The target is a cupin type-2 domain-containing protein from the Terrabacteria group.

Target sequence: MPIEVRRFGVGFRRPEGPPGTHGLTGQVIHSDGRGVVSELAFSRGGAIAPHDNPNTTWFCVIEGGGWVLVGDERRRVAAGEAVLWPAGVTHAAWTDHGEMRAIVVEFAGADDAGPPAILEGAGRRLGPGASARPVRGEGRLAERPVDPDRLDRTSGEPL

Starting minibinder sequence: RMPGYDILERRADEAFEEYLRYARLARRYPGRARRYRAIADKHWRLYRKAMRLAEEYADEERRRR

Folding the sequences together gives this model.
Amino acid sequence: MPIEVRRFGVGFRRPEGPPGTHGLTGQVIHSDGRGVVSELAFSRGGAIAPHDNPNTTWFCVIEGGGWVLVGDERRRVAAGEAVLWPAGVTHAAWTDHGEMRAIVVEFAGADDAGPPAILEGAGRRLGPGASARPVRGEGRLAERPVDPDRLDRTSGEPL
Amino acid sequence: RMPGYDILERRADEAFEEYLRYARLARRYPGRARRYRAIADKHWRLYRKAMRLAEEYADEERRRR
Repeated sequence: MPIEVRRFGVGFRRPEGPPGTHGLTGQVIHSDGRGVVSELAFSRGGAIAPHDNPNTTWFCVIEGGGWVLVGDERRRVAAGEAVLWPAGVTHAAWTDHGEMRAIVVEFAGADDAGPPAILEGAGRRLGPGASARPVRGEGRLAERPVDPDRLDRTSGEPL
Repeated sequence: RMPGYDILERRADEAFEEYLRYARLARRYPGRARRYRAIADKHWRLYRKAMRLAEEYADEERRRR
């Protein structure tokens, strides 16, 4: 079987956020019915504004650093740290004067019960003939509408 | 006229606290969640704007050295 390769990084990311927003670019590397793997890049002042998502997400910082919000708490994060964004919990990520890159992994389905279950459990294998595809409407894991002032992930190029 | 860095930082902190206040109200009162979310998002934007202005002020001060 041929090896499937997808390039990402500089030159493959697209601007995210509403018109006039700077400092945020992103790219979907892979998306299917089980989840989405993407990269986000934050230049100075880039942000994903507060929102929530029905899918459990890991925000894995691979370069630089910035801030995250989960629920009511904010915290600095840096390369080598991964942040759990639980399904249904408000979250955000941003930089002030630094830069940050992250791999973002979103998981489909209700099998994400919590950190111990996620960290220790193997995913449930589907039986023979079962589909791994999500129910209808779960393409990019059914991203919920954001209010009009939330940043879109299609703005900004990396510095 | 334009406040110094410490004033902008205080405005940013105040806006962030107002964001949290209305975000909590949106969760606490589902029947008014859309309204409280809109107010919270306004304060989030004010927080980001204040921090951007604070950074611009700090950059201006560095250029004078």

All structures and effects on binding described here are computed, not measured.

What happens when Glu55, in the binder's second helix, becomes Arg?

Result: The mutant is expected to be a stronger binder and becomes the parent sequence. Glu55 rested against the target's His97; Arg keeps that contact and adds the target's Arg44, despite their like charges. The pose shifts, letting the binder's Asp59 form a salt bridge with Arg44 while its Phe16 and Tyr47 gain contacts with the target's Trp94. Together these probably outweigh the repulsion.

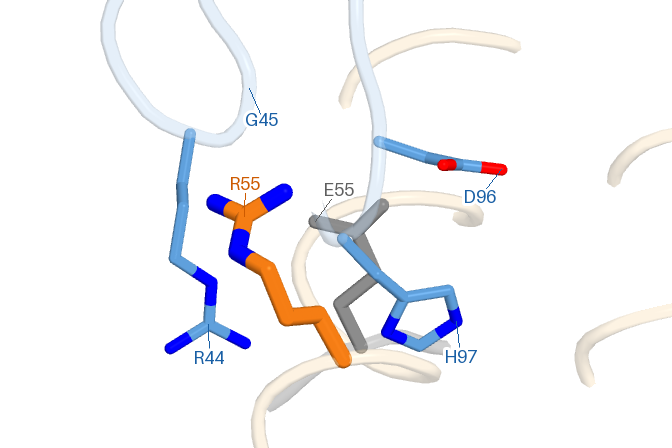
Glu55 to Arg, with the old side chain gray, the new one orange and target residues, including Arg44 and His97, blue. Dashes in these pictures mark polar contacts in a single prediction; the text goes by what most predictions agree on, which may be fewer bonds.

How does swapping Phe16 to Tyr, in the first helix, affect binding?

Result: It is expected to reduce affinity sharply. Phe16 lies against the target's Arg74 and Trp94, but with Tyr no reliable binding arrangement emerges. The added hydroxyl may lack room or a hydrogen-bond partner.

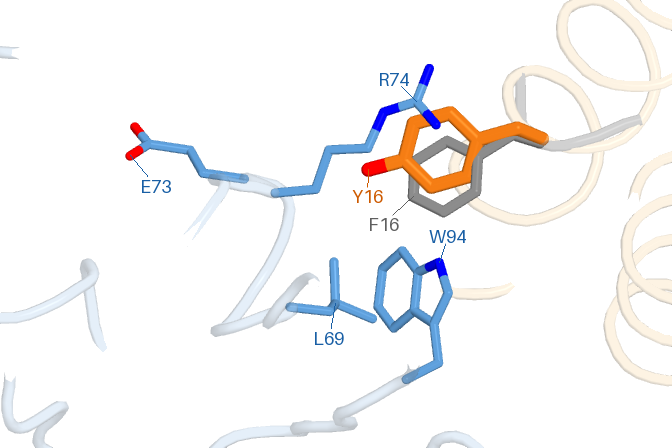
Phe16 to Tyr, overlaid on the parent's pose, with target Leu69, Arg74 and Trp94.

What follows from Arg27 to Trp, further along that helix?

Result: Predicted affinity is about the same, and the parent sequence stays. The salt bridge to the target's Asp72 disappears. In a different pose, Trp meets the target's Pro18, His51 and Asp52 and hydrogen-bonds to the last, which may compensate.

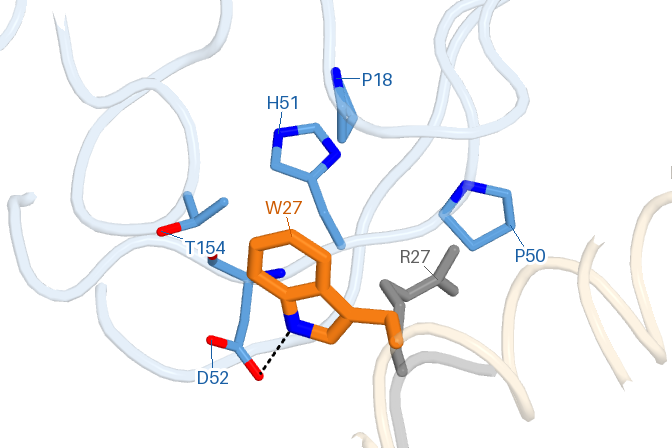
Arg27 to Trp, with the old binder overlaid on the new pose, near target Pro18, His51 and Asp52.

And Arg24 to Glu, one turn earlier?

Result: This mutant is expected to be a much weaker binder. Arg24 leans on the target's Asp72 and forms a salt bridge with it. Reversing the charge likely turns attraction into repulsion, and the binder's placement becomes uncertain.

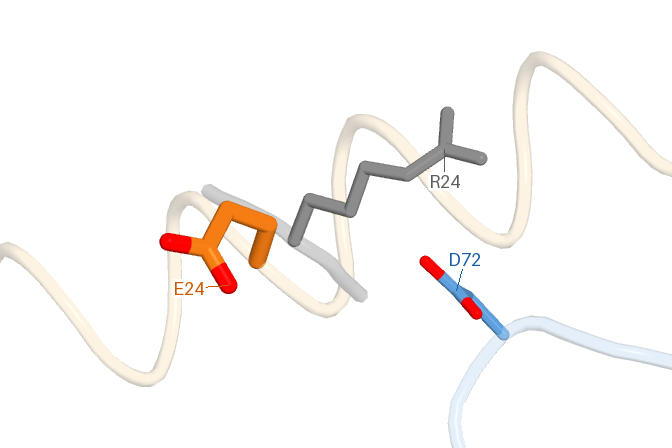
Arg24 to Glu, with target Asp72.

What does Tyr47 to Glu do in the second helix?

Result: The swap is expected to enhance affinity and joins Arg55 in the parent sequence. The contacts do not explain why. Tyr hydrogen-bonded to the target's Arg74 and Trp94 and lay against the latter, whereas Glu loses all this and approaches the like-charged Asp96 of the target. The binder's Phe16 also leaves Trp94, and its Arg48 loses a hydrogen bond to the target's Gly45 backbone.

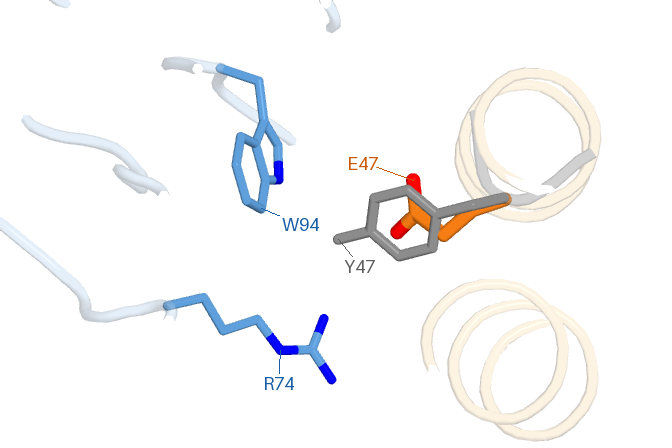
Tyr47 to Glu, with target Arg74 and Trp94.

With Glu47 in place, how does Phe16 to Tyr fare?

Result: Again the mutant is expected to bind far more weakly. Phe16 now touches only the target's Arg74, yet Tyr still leaves the complex without a dependable pose. The hydroxyl seems unwelcome in either background.

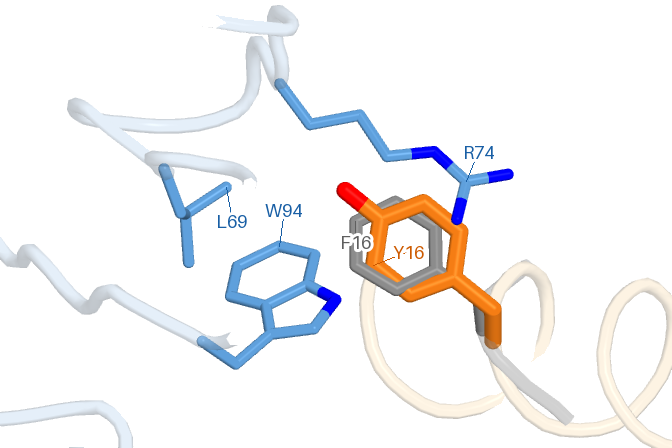
Phe16 to Tyr, overlaid on the parent's pose, beside target Leu69, Arg74 and Trp94.

What is the effect of Tyr19 to Arg, in the first helix?

Result: A large drop in affinity is expected. The Tyr ring covers the target's Pro50 and Leu69, both nonpolar. A flexible, charged Arg is probably a poor substitute there, and no convincing complex forms.

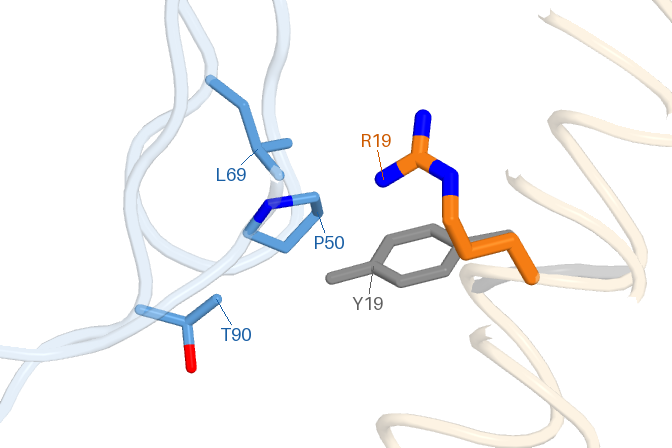
Tyr19 to Arg, overlaid on the parent's pose, with target Pro50, Leu69 and Thr90.

What if Arg27 becomes His?

Result: The swap is expected to leave affinity essentially unchanged and is not kept. His gives up the salt bridge with the target's Asp72 and finds no lasting partner. Since Trp was tolerated too, this bridge appears dispensable, perhaps because the binder's Arg24 already pairs with Asp72.

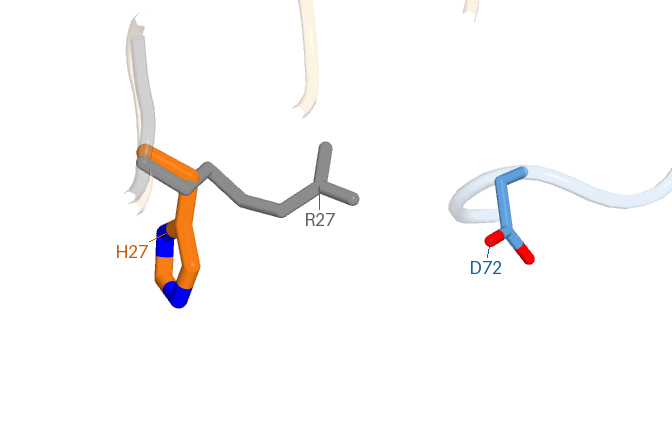
Arg27 to His, with target Asp72.

How does the binder respond to Asp59 to Pro, late in the second helix?

Result: It is expected to become a far weaker binder. The salt bridge to the target's Arg44 is lost, and the binder's Arg55 no longer holds its charge near that residue. Losing the bridge is a plausible cause, and proline may also distort the helix.

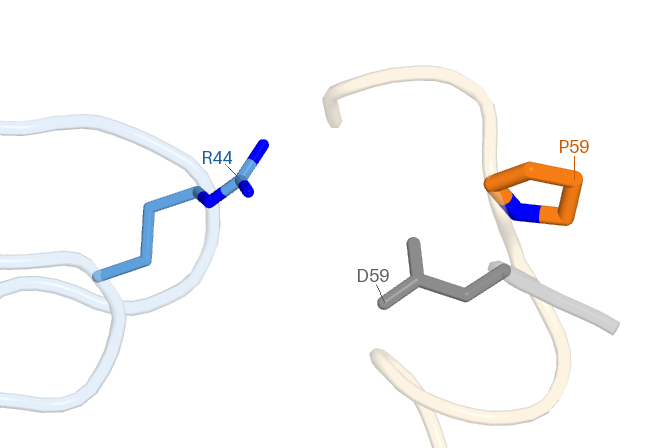
Asp59 to Pro, with target Arg44.

What comes of swapping Trp44 to Val, earlier in the same helix?

Result: The swap is expected to reduce affinity greatly. The binder's broad Trp ring spans the target's Ala49, Pro50 and Trp94. Val is also hydrophobic but presumably too small to cover this patch, and the mutant has no well-defined pose.

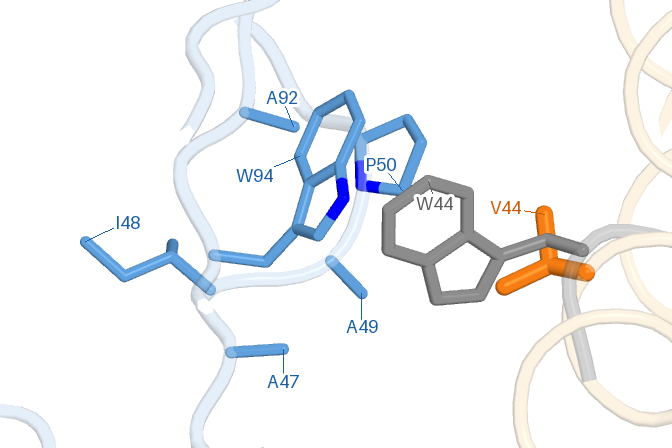
Trp44 to Val, overlaid on the parent's pose, with target Ala49, Pro50 and Trp94.

What about Arg55 to Lys?

Result: Much weaker binding is expected. Lys still touches the target's Arg44 and His97, and the binder's Phe16 gains the target's Leu69. However, Arg55 in this parent also hydrogen-bonds to the backbone of the target's Asp96, and Lys does not. The reach and shape of the guanidinium group seem to matter more than charge alone.

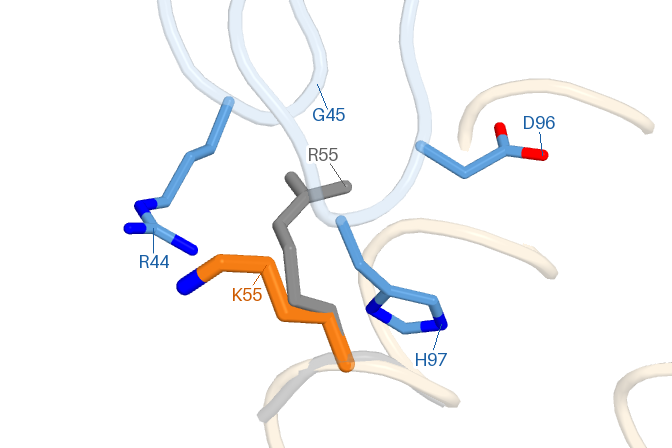
Arg55 to Lys, with target Arg44, Asp96 and His97.

How does Phe16 to Leu compare with the parent sequence?

Result: This mutant is expected to be a weaker binder, though the loss is milder than with Tyr. Leu still meets the target's Arg74, whose salt bridge moves from the binder's Asp13 to its Glu17. A flat ring without a hydroxyl may fit against Arg74 best.

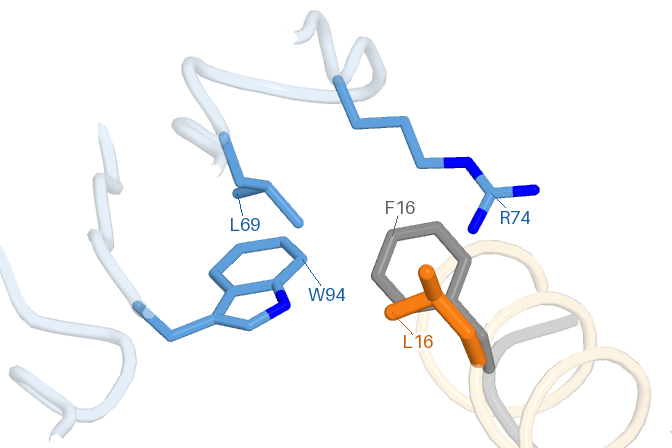
Phe16 to Leu, with target Leu69, Arg74 and Trp94.

What does swapping Arg48 to His, in the second helix, bring?

Result: Affinity is expected to fall steeply. On the target, Arg48 lies against Trp94, hydrogen-bonds to the Thr95 backbone and forms a salt bridge with Asp96. The shorter, mostly neutral His keeps only Trp94. New contacts from the binder's Phe16 and Trp44 to the target's Leu69 and Ala92 apparently cannot replace the polar links.

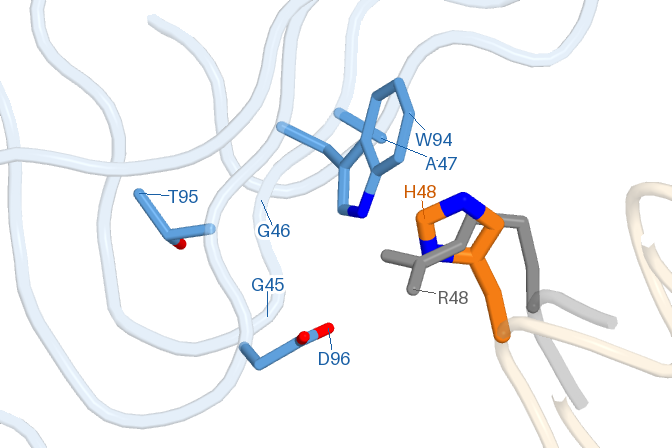
Arg48 to His, with target Trp94, Thr95 and Asp96.

What happens with Asp59 to Leu?

Result: The mutant is expected to be a substantially weaker binder. Leu makes no persistent target contact, and the pose shifts. Because Leu suits helices well, the loss it shares with Pro points to the missing salt bridge with the target's Arg44.

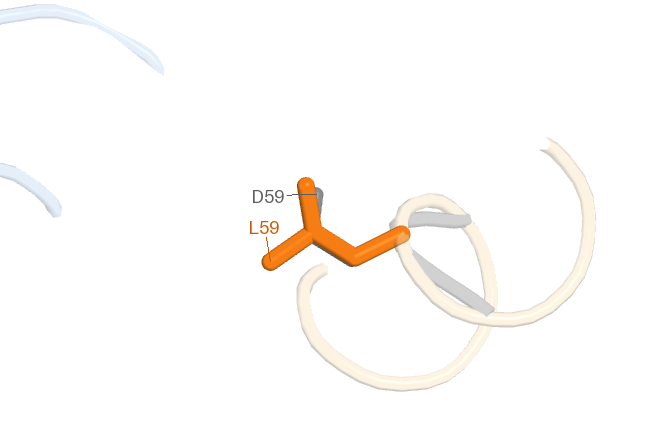
Asp59 to Leu, with the old binder overlaid on the new pose and no target residue close enough to draw.

How does Met51 to Glu, in the second helix, turn out?

Result: It is expected to reduce affinity severely. Both side chains press against the target's Asp96, but Glu brings a negative charge into that contact, so repulsion is the likely cause. The binder's Glu47 gets away with being near Asp96, perhaps because it does not press against it.

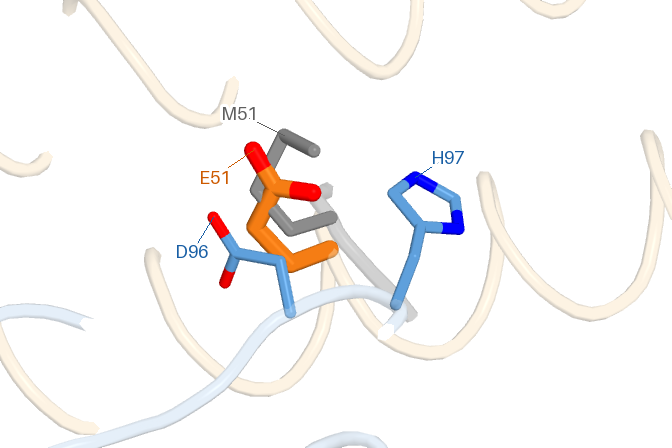
Met51 to Glu, with target Asp96 and His97.

And if Arg48 becomes Phe?

Result: A far weaker binder is expected, with no trustworthy pose. Phe can supply neither the hydrogen bond to the target's Thr95 nor the salt bridge to its Asp96. As with His, a ring beside the target's Trp94 seems insufficient.

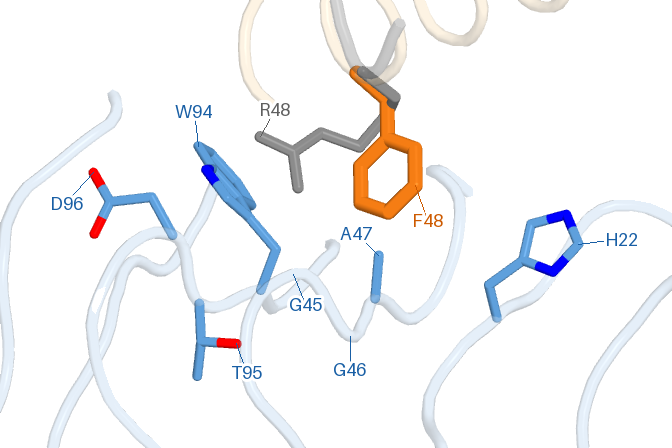
Arg48 to Phe, with target Trp94, Thr95 and Asp96.

What does Glu9 to Lys, early in the first helix, change?

Result: This swap is expected to enhance affinity and enters the parent sequence. Neither residue touches the target consistently, so direct contacts offer no explanation. A longer-range effect of the charge reversal is possible.

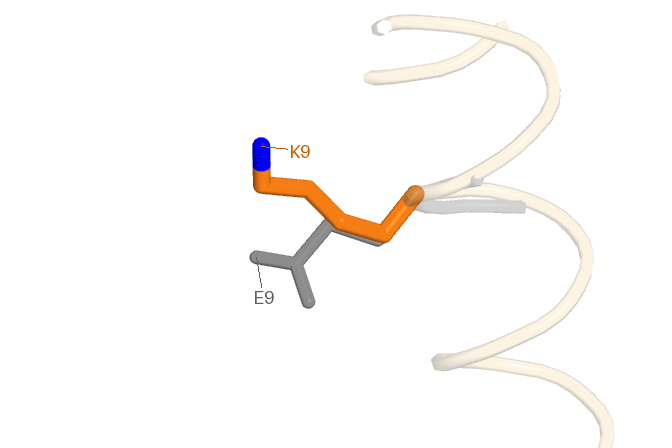
Glu9 to Lys, with no target residue close enough to draw.

What is the outcome of Leu20 to Glu, in the same helix?

Result: The mutant is expected to bind much more weakly. Leu20 sits against the target's Asp72, where a second carboxylate would probably be repelled, and the binder no longer settles into a clear position.

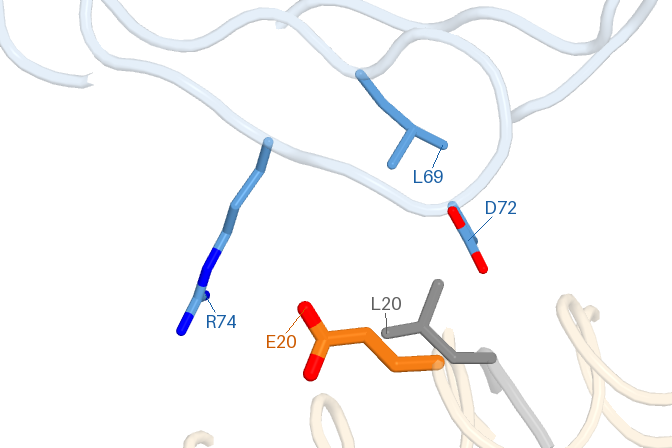
Leu20 to Glu, with target Leu69, Asp72 and Arg74.

The best design combines Glu55 to Arg, Tyr47 to Glu and Glu9 to Lys. It has a confidently modelled interface and is expected to be a much stronger binder than the starting design.

Final sequence: RMPGYDILKRRADEAFEEYLRYARLARRYPGRARRYRAIADKHWRLERKAMRLAREYADEERRRR

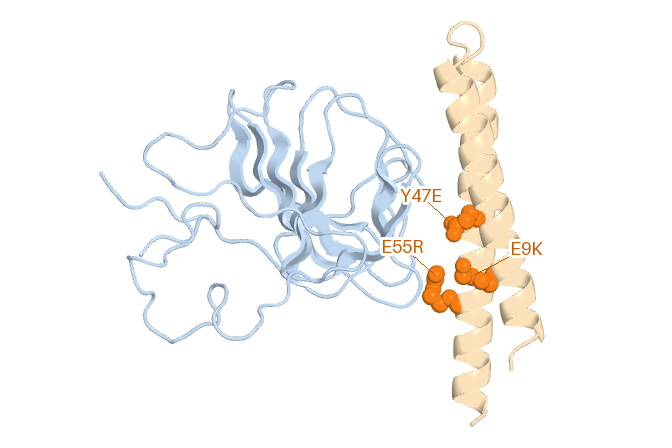
The final complex, with the target pale blue, the binder pale orange and side chains that differ from the start as orange spheres.

For this target, the predictions favor three aromatic residues on the binder: Phe16 against the target's Arg74, Tyr19 over its Pro50 and Leu69, and Trp44 across its Ala49, Pro50 and Trp94. They also favor Arg24 and Arg48, paired with the target's Asp72 and Asp96, with uncharged Leu20 and Met51 resting on those same acids. Beside the target's Arg44 and His97, binder position 55 does best as Arg, with Asp59 bridging to Arg44. Glu47 and Lys9 are preferred for unclear reasons, while position 27 tolerates Trp or His.

The predictions argue against acids at binder positions 20, 24 and 51, Tyr or Leu at 16, Arg at 19, a small side chain at 44, rings at 48, Lys at 55, and loss of the acid at 59.